Interviewer: The target is a type II toxin-antitoxin system PemK/MazF family toxin from Paenibacillus.

Target sequence: MTRSIGTRYCRGDIWVAKFSYYEDPTQYKMRPVIIISNDMLNESDDVIILAPITSARPRNDYDVVIDYWEDAGLDRASCIRVSKLTSFHKTFLKVKIGTLQSTDLESVLRVASSMFV

Starting nanobody, numbered sequentially along the chain: QVQLQESGGGLVQPGGSLRLSCAASGSISDIDVVGWYRQAPGKQREPVAISDNVDLSFYAEPVKGRFTISRDNAQNKVYLQMNSLKPEDTAVYYCWLERKSSSDESWGQGTQVTVSS

Co-folded model of the target and the binder:
Amino acid sequence: MTRSIGTRYCRGDIWVAKFSYYEDPTQYKMRPVIIISNDMLNESDDVIILAPITSARPRNDYDVVIDYWEDAGLDRASCIRVSKLTSFHKTFLKVKIGTLQSTDLESVLRVASSMFV
Amino acid sequence: QVQLQESGGGLVQPGGSLRLSCAASGSISDIDVVGWYRQAPGKQREPVAISDNVDLSFYAEPVKGRFTISRDNAQNKVYLQMNSLKPEDTAVYYCWLERKSSSDESWGQGTQVTVSS
């Protein structure tokens, strides 16, 4: 069951979030993000841990190419910048646009884990 | 100090179309994000579509490909074109906006959309 504003936030879900530019914090860009934090944390806290999605080419080994981007609800080939993990308050997530396929989520979680070993 | 007034709701058969309109008045400077939410009976209010200040649009998964948000900044109006309507689209639809400081939101009173044979 989905709630208004307090919608269930599940690992692997793709949302659009509002981000400000580094150079000018009064400018905002809406961009897709992927929820990486597990369901227990998402349920128990006001904060969600997520990573941004971009249509730019991968820059390094911590950018994960999304193999099934269309099935995930994205408009074009995209990658996840896993090294840019960010904690956001749930209210910054504006609309859910899709969910990663399981194999893509597994790749994301593997890369995310590797950053800490 | 922003007043939002929706119109265009009504009763329509499955497969039909409706166009919702939202007129904004009052202190309307620095509007950043505009959008539509809906609330079905017994359910939480949920986001449907949003449009940012550079004309990018994002849609909730259940309505993608069927609904189109647009805005007329000269007339301070926001529209939601709803095509291929289904019974599960039955809800009160609310116009919504957010100023650049994400903490300043405004809501309309809602307009009923009923999709039924």
């Amino acid at each position: 069951m989905t709630r208004s504003i307090g919608t269930r936030y599940c690992r692997g879900d793709i949302w659009v979030a509002k981000f400000s530019y580094y150079e000018d914090p009064t400018q905002y860009k809406m961009r897709p993000v992927i929820i990486i934090s597990n369901d227990m944390l998402n349920e128990s806290d006001d904060v969600i841990i997520l990573a941004p999605i971009t249509s730019a080419r991968p820059r390094n080994d911590y950018d994960v190419v999304i193999d099934y981007w269309e099935d995930a609800g994205l408009d074009r080939a995209s990658c996840i910048r896993v090294s840019k993990l960010t904690s956001f308050h749930k209210t910054f997530l504006k609309v859910k646009i899709g969910t990663l396929q399981s194999t893509d989520l597994e790749s994301v979680l593997r890369v995310a884990s590797s950053m800490f070993v | 100090q922003v007043q939002l007034q929706e119109s265009g709701g009504g009763l329509v058969q499955p497969g039909g179309s409706l166009r919702l309109s939202c007129a904004a008045s009052g202190s309307i400077s620095d509007i950043d994000v505009v959008g539509w939410y809906r609330q079905a009976p017994g359910k939480q209010r949920e986001p449907v579509a949003i449009s940012d200040n550079v004309d990018l649009s994002f849609y909730a998964e259940p309505v993608k490909g069927r609904f189109t948000i647009s805005r007329d900044n000269a007339q301070n109006k926001v529209y939601l074109q709803m095509n291929s309507l289904k019974p599960e689209d039955t809800a009160v639809y609310y116009c919504w906006l957010e100023r650049k400081s994400s903490s300043d939101e405004s809501w309309g009173q809602g307009t009923q959309v009923t999709v039924s044979s």

Designer: Every structure and every effect on binding here is a computed prediction rather than a measurement.

Interviewer: Is the binder variant with D52->N and E98->P a gain or a loss for binding?

Designer: A large predicted loss, with no reliable placement on the target. In the starting binder, D52 in CDR2 rests against target M30, and E98 in CDR3 forms salt bridges with target K18 and K94. Proline removes that charge and constrains the backbone, which could be costly, although the two edits cannot be separated.

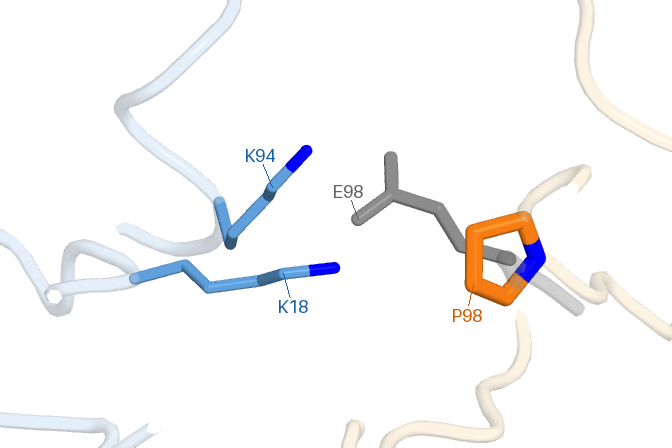
E98->P laid onto the starting pose near target K18 and K94, with the old side chain gray, the new one orange and target residues blue. Only one of the repeated predictions is pictured each time, with dashes for its possible hydrogen bonds; only those that persist from model to model count as bonds in the text.

Interviewer: How do D32->R, D52->N and F58->M alter recognition of the target?

Designer: Predicted recognition worsens sharply, and the binding arrangement becomes uncertain. Binder D32 in CDR1 pairs with target K18, so arginine puts a positive charge beside another. Binder F58 in CDR2 covers target V16 and M30, where methionine would offer a more flexible surface. Either could contribute, as could D52->N.

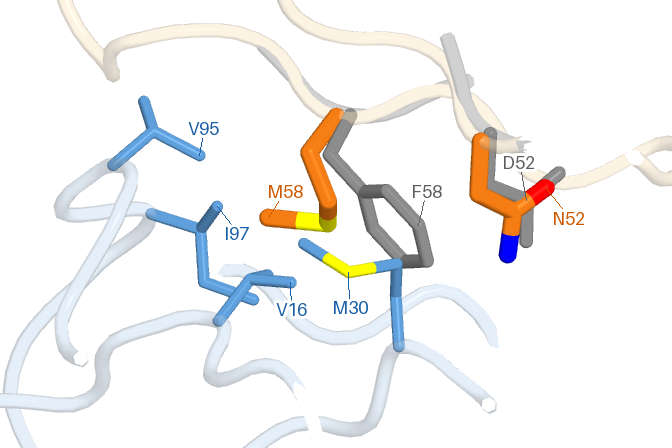
F58->M and D52->N laid onto the starting pose, with target V16, M30, V95 and I97.

Interviewer: Choose one label for N53->V, K100->Q and S102->E together: beneficial, detrimental or neutral.

Designer: Strongly detrimental in the prediction, which gives no dependable complex. Binder K100 in CDR3 lies against target Y28 and makes a backbone hydrogen bond with it. The other contacts are faint: binder N53 grazes target Y28, and binder S102 grazes target K18 and F92. That makes K100->Q a suspect, though this variant does not isolate it.

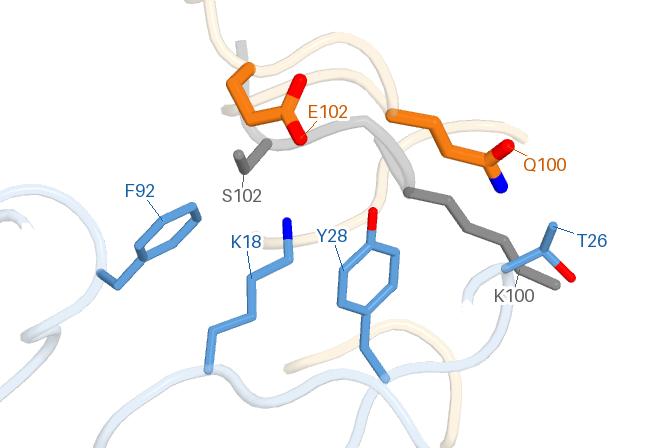
K100->Q and S102->E, with target K18, T26, Y28 and F92.

Interviewer: What is the expected binding outcome of D32->E with F58->I?

Designer: Probably much diminished binding, as the model cannot place the binder with confidence. Glutamate keeps the charge that pairs with target K18 but lengthens its reach. Isoleucine stays hydrophobic but gives up the flat ring over target V16 and M30. Preserving the general chemistry at both positions seems not to be enough.

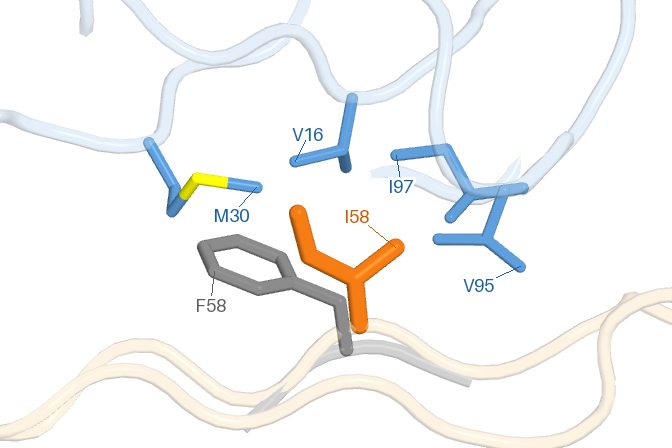
F58->I laid onto the starting pose, with target V16, M30, V95 and I97.

Interviewer: Should I50->R be considered a downgrade from the running best?

Designer: Yes, a steep predicted downgrade that leaves the pose unresolved. Binder I50 in CDR2 sits against target V95. Arginine brings a long, charged side chain to that hydrophobic contact, near target K94, so both crowding and repulsion are plausible explanations.

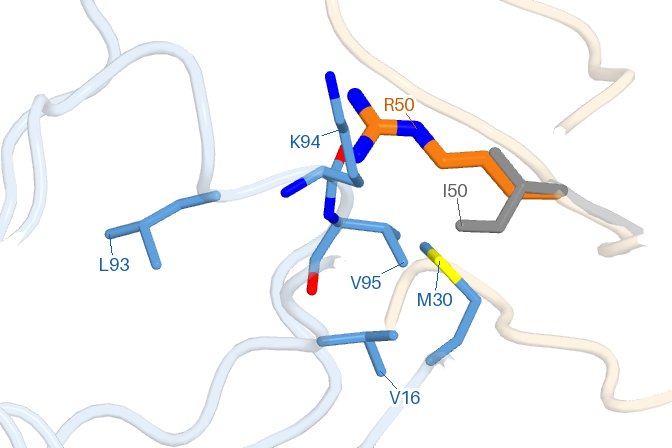
I50->R laid onto the starting pose, with target V16, M30, K94 and V95.

Interviewer: What would you expect K100->Q alone to do to the strength of binding?

Designer: Probably weaken it greatly, since no trustworthy complex emerges. Glutamine could still make a backbone hydrogen bond, so I infer that lysine's side chain matters, perhaps by laying its long carbon stretch against the ring of target Y28. This edit could account for the earlier loss with N53->V and S102->E.

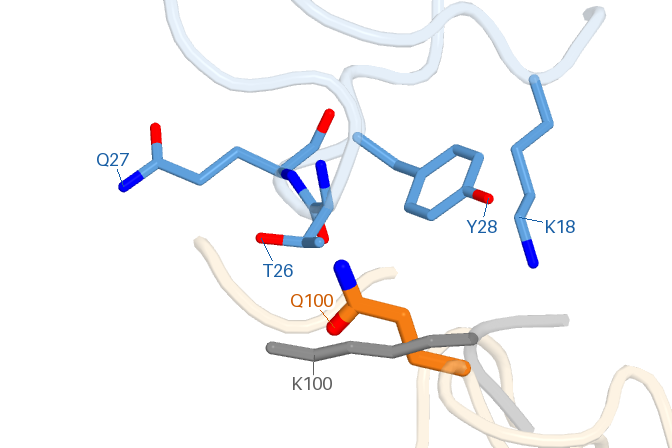
K100->Q laid onto the starting pose, with target K18, T26, Q27 and Y28.

Interviewer: In your view, is the variant with D52->V, Y59->M and E98->W a gain or a loss?

Designer: Seemingly a heavy loss, with no convincing predicted pose. Tryptophan cannot replace the salt bridges from binder E98 to target K18 and K94. Valine removes another acid, next to target M30, while binder Y59 only skims target V95, K96 and I97. Losing negative charge beside these lysines is a plausible cause. The starting design remains the running best.

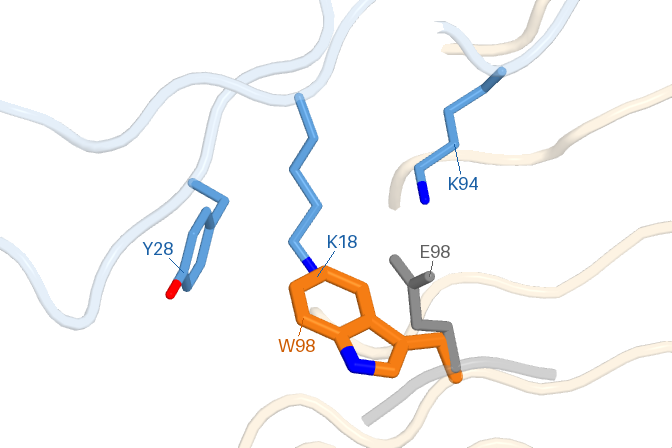
E98->W laid onto the starting pose, with target K18, Y28 and K94.

Interviewer: How does I50->V change the way the binder recognises the target?

Designer: Predicted recognition improves, and this becomes the running best. Valine keeps the contact with target V95 and adds target K94. Binder D32 and N53 gain backbone hydrogen bonds with target Y28, and binder D52 now touches it too. Trimming a methyl group while staying hydrophobic may let the neighbouring loops settle closer.

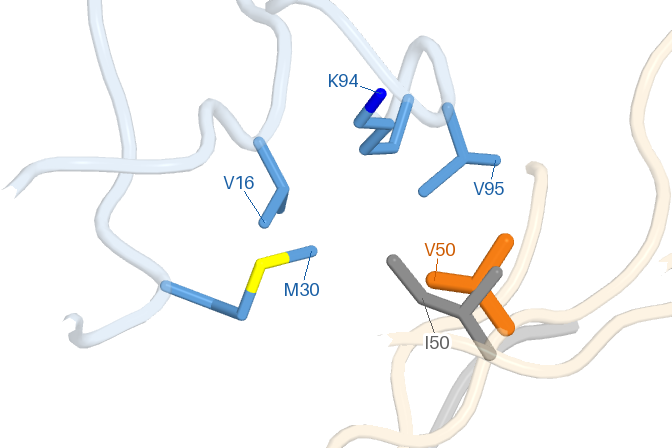
I50->V, with target V16, M30, K94 and V95.

Interviewer: Is V33->F with S101->T beneficial, detrimental or neutral?

Designer: Markedly detrimental, as modelled. Binder V33 in CDR1 only brushes target Y28, whereas phenylalanine reaches target K18 and M30. However, binder D32 loses its hydrogen bond and packing with target Y28, and binder D52 loses touch with it as well. Binder position 101 makes no lasting contact either way. The ring may gain its place at its neighbours' expense.

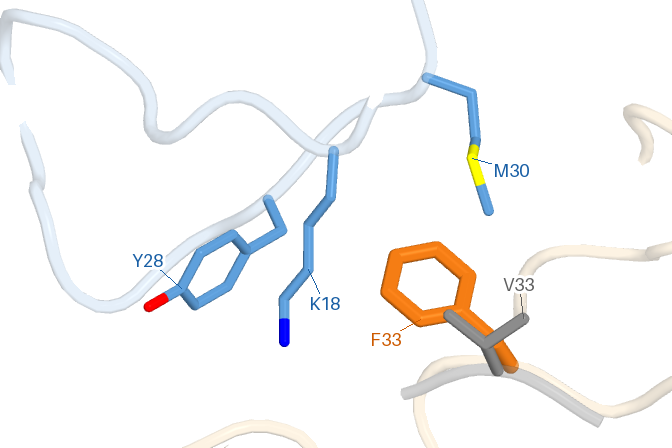
V33->F, with target K18, Y28 and M30.

Interviewer: What binding outcome do you expect from V33->F, V54->P and S101->T?

Designer: Probably improved binding, and all three edits carry forward alongside V50. The pose shifts, and binder F33 now nestles against target K18, Y28, K29 and M30. Binder V50 meets target M30, binder D52 hydrogen-bonds to that residue's backbone, and binder framework E61 reaches target I97. Binder D32 gives up target K18 and Y28.

Only V54->P separates this from the previous variant, so proline makes the difference in this background. Like the valine before it, it has no persistent target contact. It may shape CDR2 so that the new ring fits.

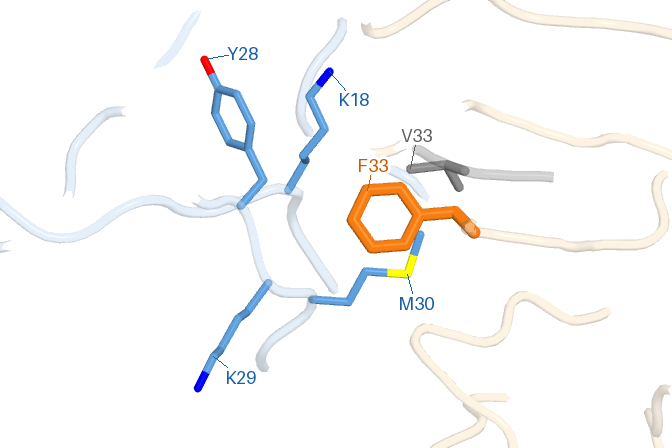
V33->F, with target K18, Y28, K29 and M30.

Interviewer: Is the variant with V50->Y, L56->V and Y59->A a downgrade from the running best?

Designer: Yes, a severe one in the prediction, with no clear docking arrangement. Binder V50 sits against target M30, and tyrosine may be too bulky there, as arginine may have been. Binder L56 only grazes target M30, and binder Y59 skims target V95 to I97, but their edits could also contribute.

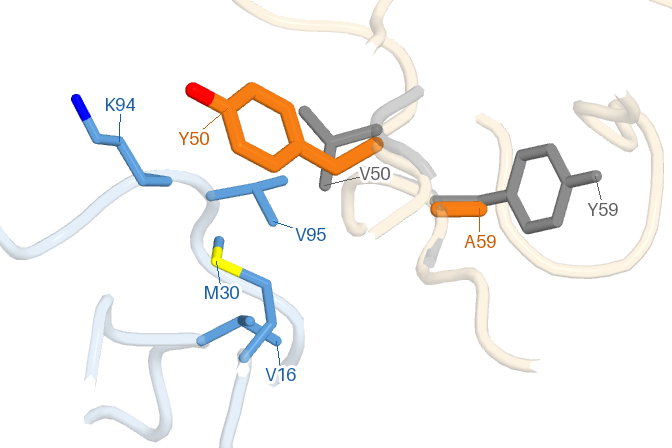
V50->Y and Y59->A, with target V16, M30, K94 and V95.

Interviewer: What would D52->F and L56->F do to binding strength, if anything?

Designer: Probably weaken it substantially, as the modelled placement becomes unreliable. Binder D52 both touches target M30 and hydrogen-bonds to its backbone. Phenylalanine's side chain cannot make that bond, and another ring at binder position 56 may crowd the same area.

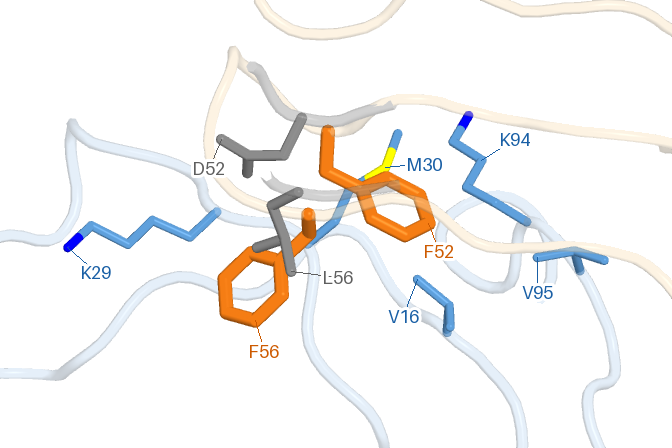
D52->F and L56->F laid onto the running best's pose, with target V16, K29, M30, K94 and V95.

Interviewer: Would you call D52->Y by itself a gain or a loss?

Designer: Seemingly a major loss, again without a credible predicted complex. Tyrosine can hydrogen-bond, but its hydroxyl lies far beyond where aspartate meets the backbone of target M30. The site appears to suit a short acid. That also fits the losses with asparagine, valine and phenylalanine, although each came with other edits.

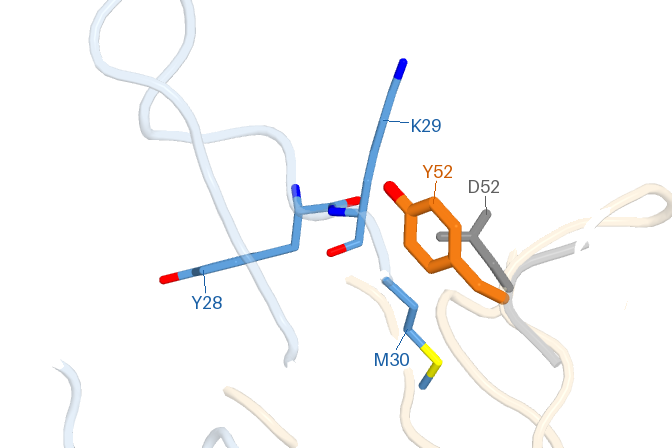
D52->Y laid onto the running best's pose, with target Y28, K29 and M30.

Interviewer: How do F33->I and F58->V affect recognition?

Designer: Recognition is predicted to worsen. Binder I33 keeps target K18 and M30 but loses Y28 and K29. Binder V58 keeps target V16 and trades M30 and P32 for V95. Binder E61 leaves target I97 and G98, and binder W96 leaves target M30. New contacts, from binder Y37, Q44 and V50 to target R3, G6 and V95 respectively, do not compensate. The smaller side chains seem to leave target M30 less well enclosed.

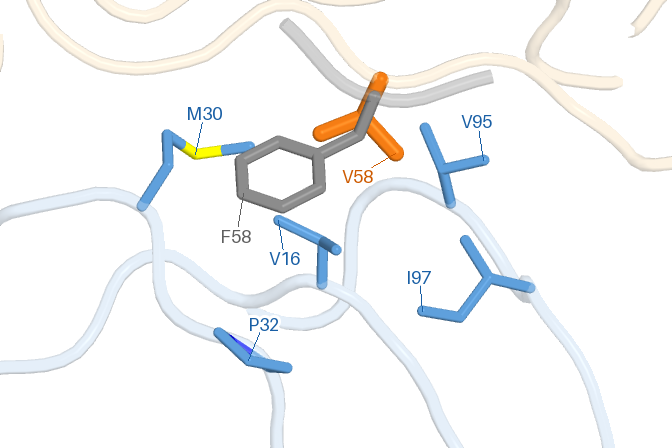
F58->V, with target V16, M30, P32, V95 and I97.

Interviewer: Which label fits V50->I, D104->Y and E105->S: beneficial, detrimental or neutral?

Designer: Detrimental, by the prediction. Isoleucine keeps target M30 and adds K94 and V95, and binder K100 gains a backbone-to-backbone hydrogen bond with target Y28. Yet binder W96 loses target M30. In CDR3, position 104 has no regular contact before or after, and position 105 loses a faint one with target K94. The result fits the earlier preference for valine, though removing two acids could also matter.

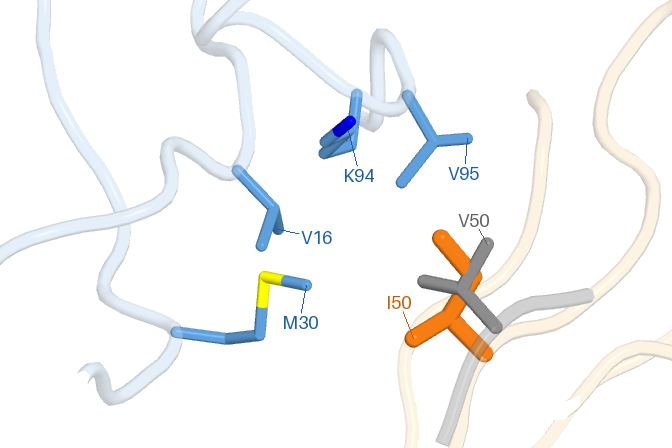
V50->I, with target V16, M30, K94 and V95.

Interviewer: What outcome is expected for D32->Y with S51->M?

Designer: Probably improved binding, and both edits join the running best. Binder D32 has already lost its salt bridge, and tyrosine makes no stable target contact either. Binder S51 in CDR2 brushes target M30, while methionine has no sustained contact. Elsewhere, binder S102 gains a backbone hydrogen bond with target K18. The edited residues' contacts do not explain the gain, so an indirect effect on the loops is possible.

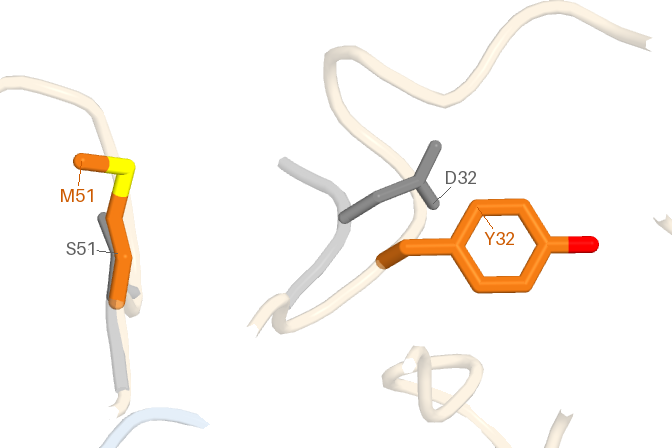
S51->M and D32->Y, with no target residue close enough to be drawn.

Interviewer: Should E98->Y count as a downgrade from the running best?

Designer: Yes, a large predicted downgrade, with the binder no longer placed reliably. Tyrosine removes the salt bridges to target K18 and K94. Here the edit stands alone, and it agrees with the variants carrying proline or tryptophan: this position appears to need its negative charge.

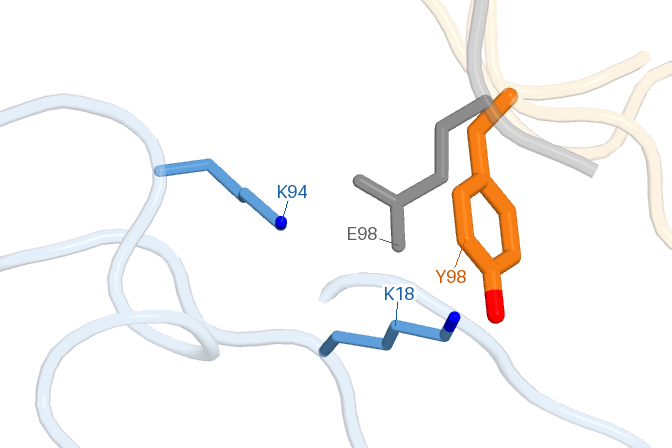
E98->Y laid onto the running best's pose, with target K18 and K94.

Interviewer: Which design is best overall?

Designer: The one carrying D32->Y, V33->F, I50->V, S51->M, V54->P and S101->T. Its predicted binding is far better than the start's, and its modelled interface is confident.

Final sequence: QVQLQESGGGLVQPGGSLRLSCAASGSISDIYFVGWYRQAPGKQREPVAVMDNPDLSFYAEPVKGRFTISRDNAQNKVYLQMNSLKPEDTAVYYCWLERKTSSDESWGQGTQVTVSS

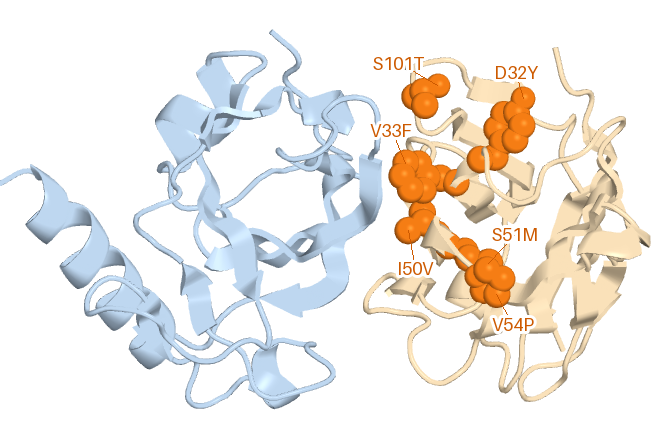
The whole final complex, with the target pale blue, the binder pale orange and the side chains that differ from the start as orange spheres.

Interviewer: What does this target want from a binder?

Designer: The predictions favor a close hydrophobic fit around target M30, with acids facing the nearby lysines. On the binder, that means rings at F33 and F58, W96 alongside them, and a small hydrophobic V50 against target M30 and V95. The F33 variant is favored only once P54 accompanies it. Binder D52 supplies a short acid for the backbone of target M30, E98 bridges target K18 and K94, and S102 makes a backbone hydrogen bond with target K18.

The binder's framework contributes too, though those positions go untested: Q44 meets target S4 and G6, P47 lies against target K94 and V95, E61 pairs with target K96, and K64 engages target G73 and D75.

The predictions argue against bulk or positive charge at binder position 50, rings at 52, uncharged replacements for E98, and shrinking F33 and F58 together. They also disfavor K100->Q, at least in the starting pose. Extra contacts at an edited position are not enough when its neighbours lose theirs.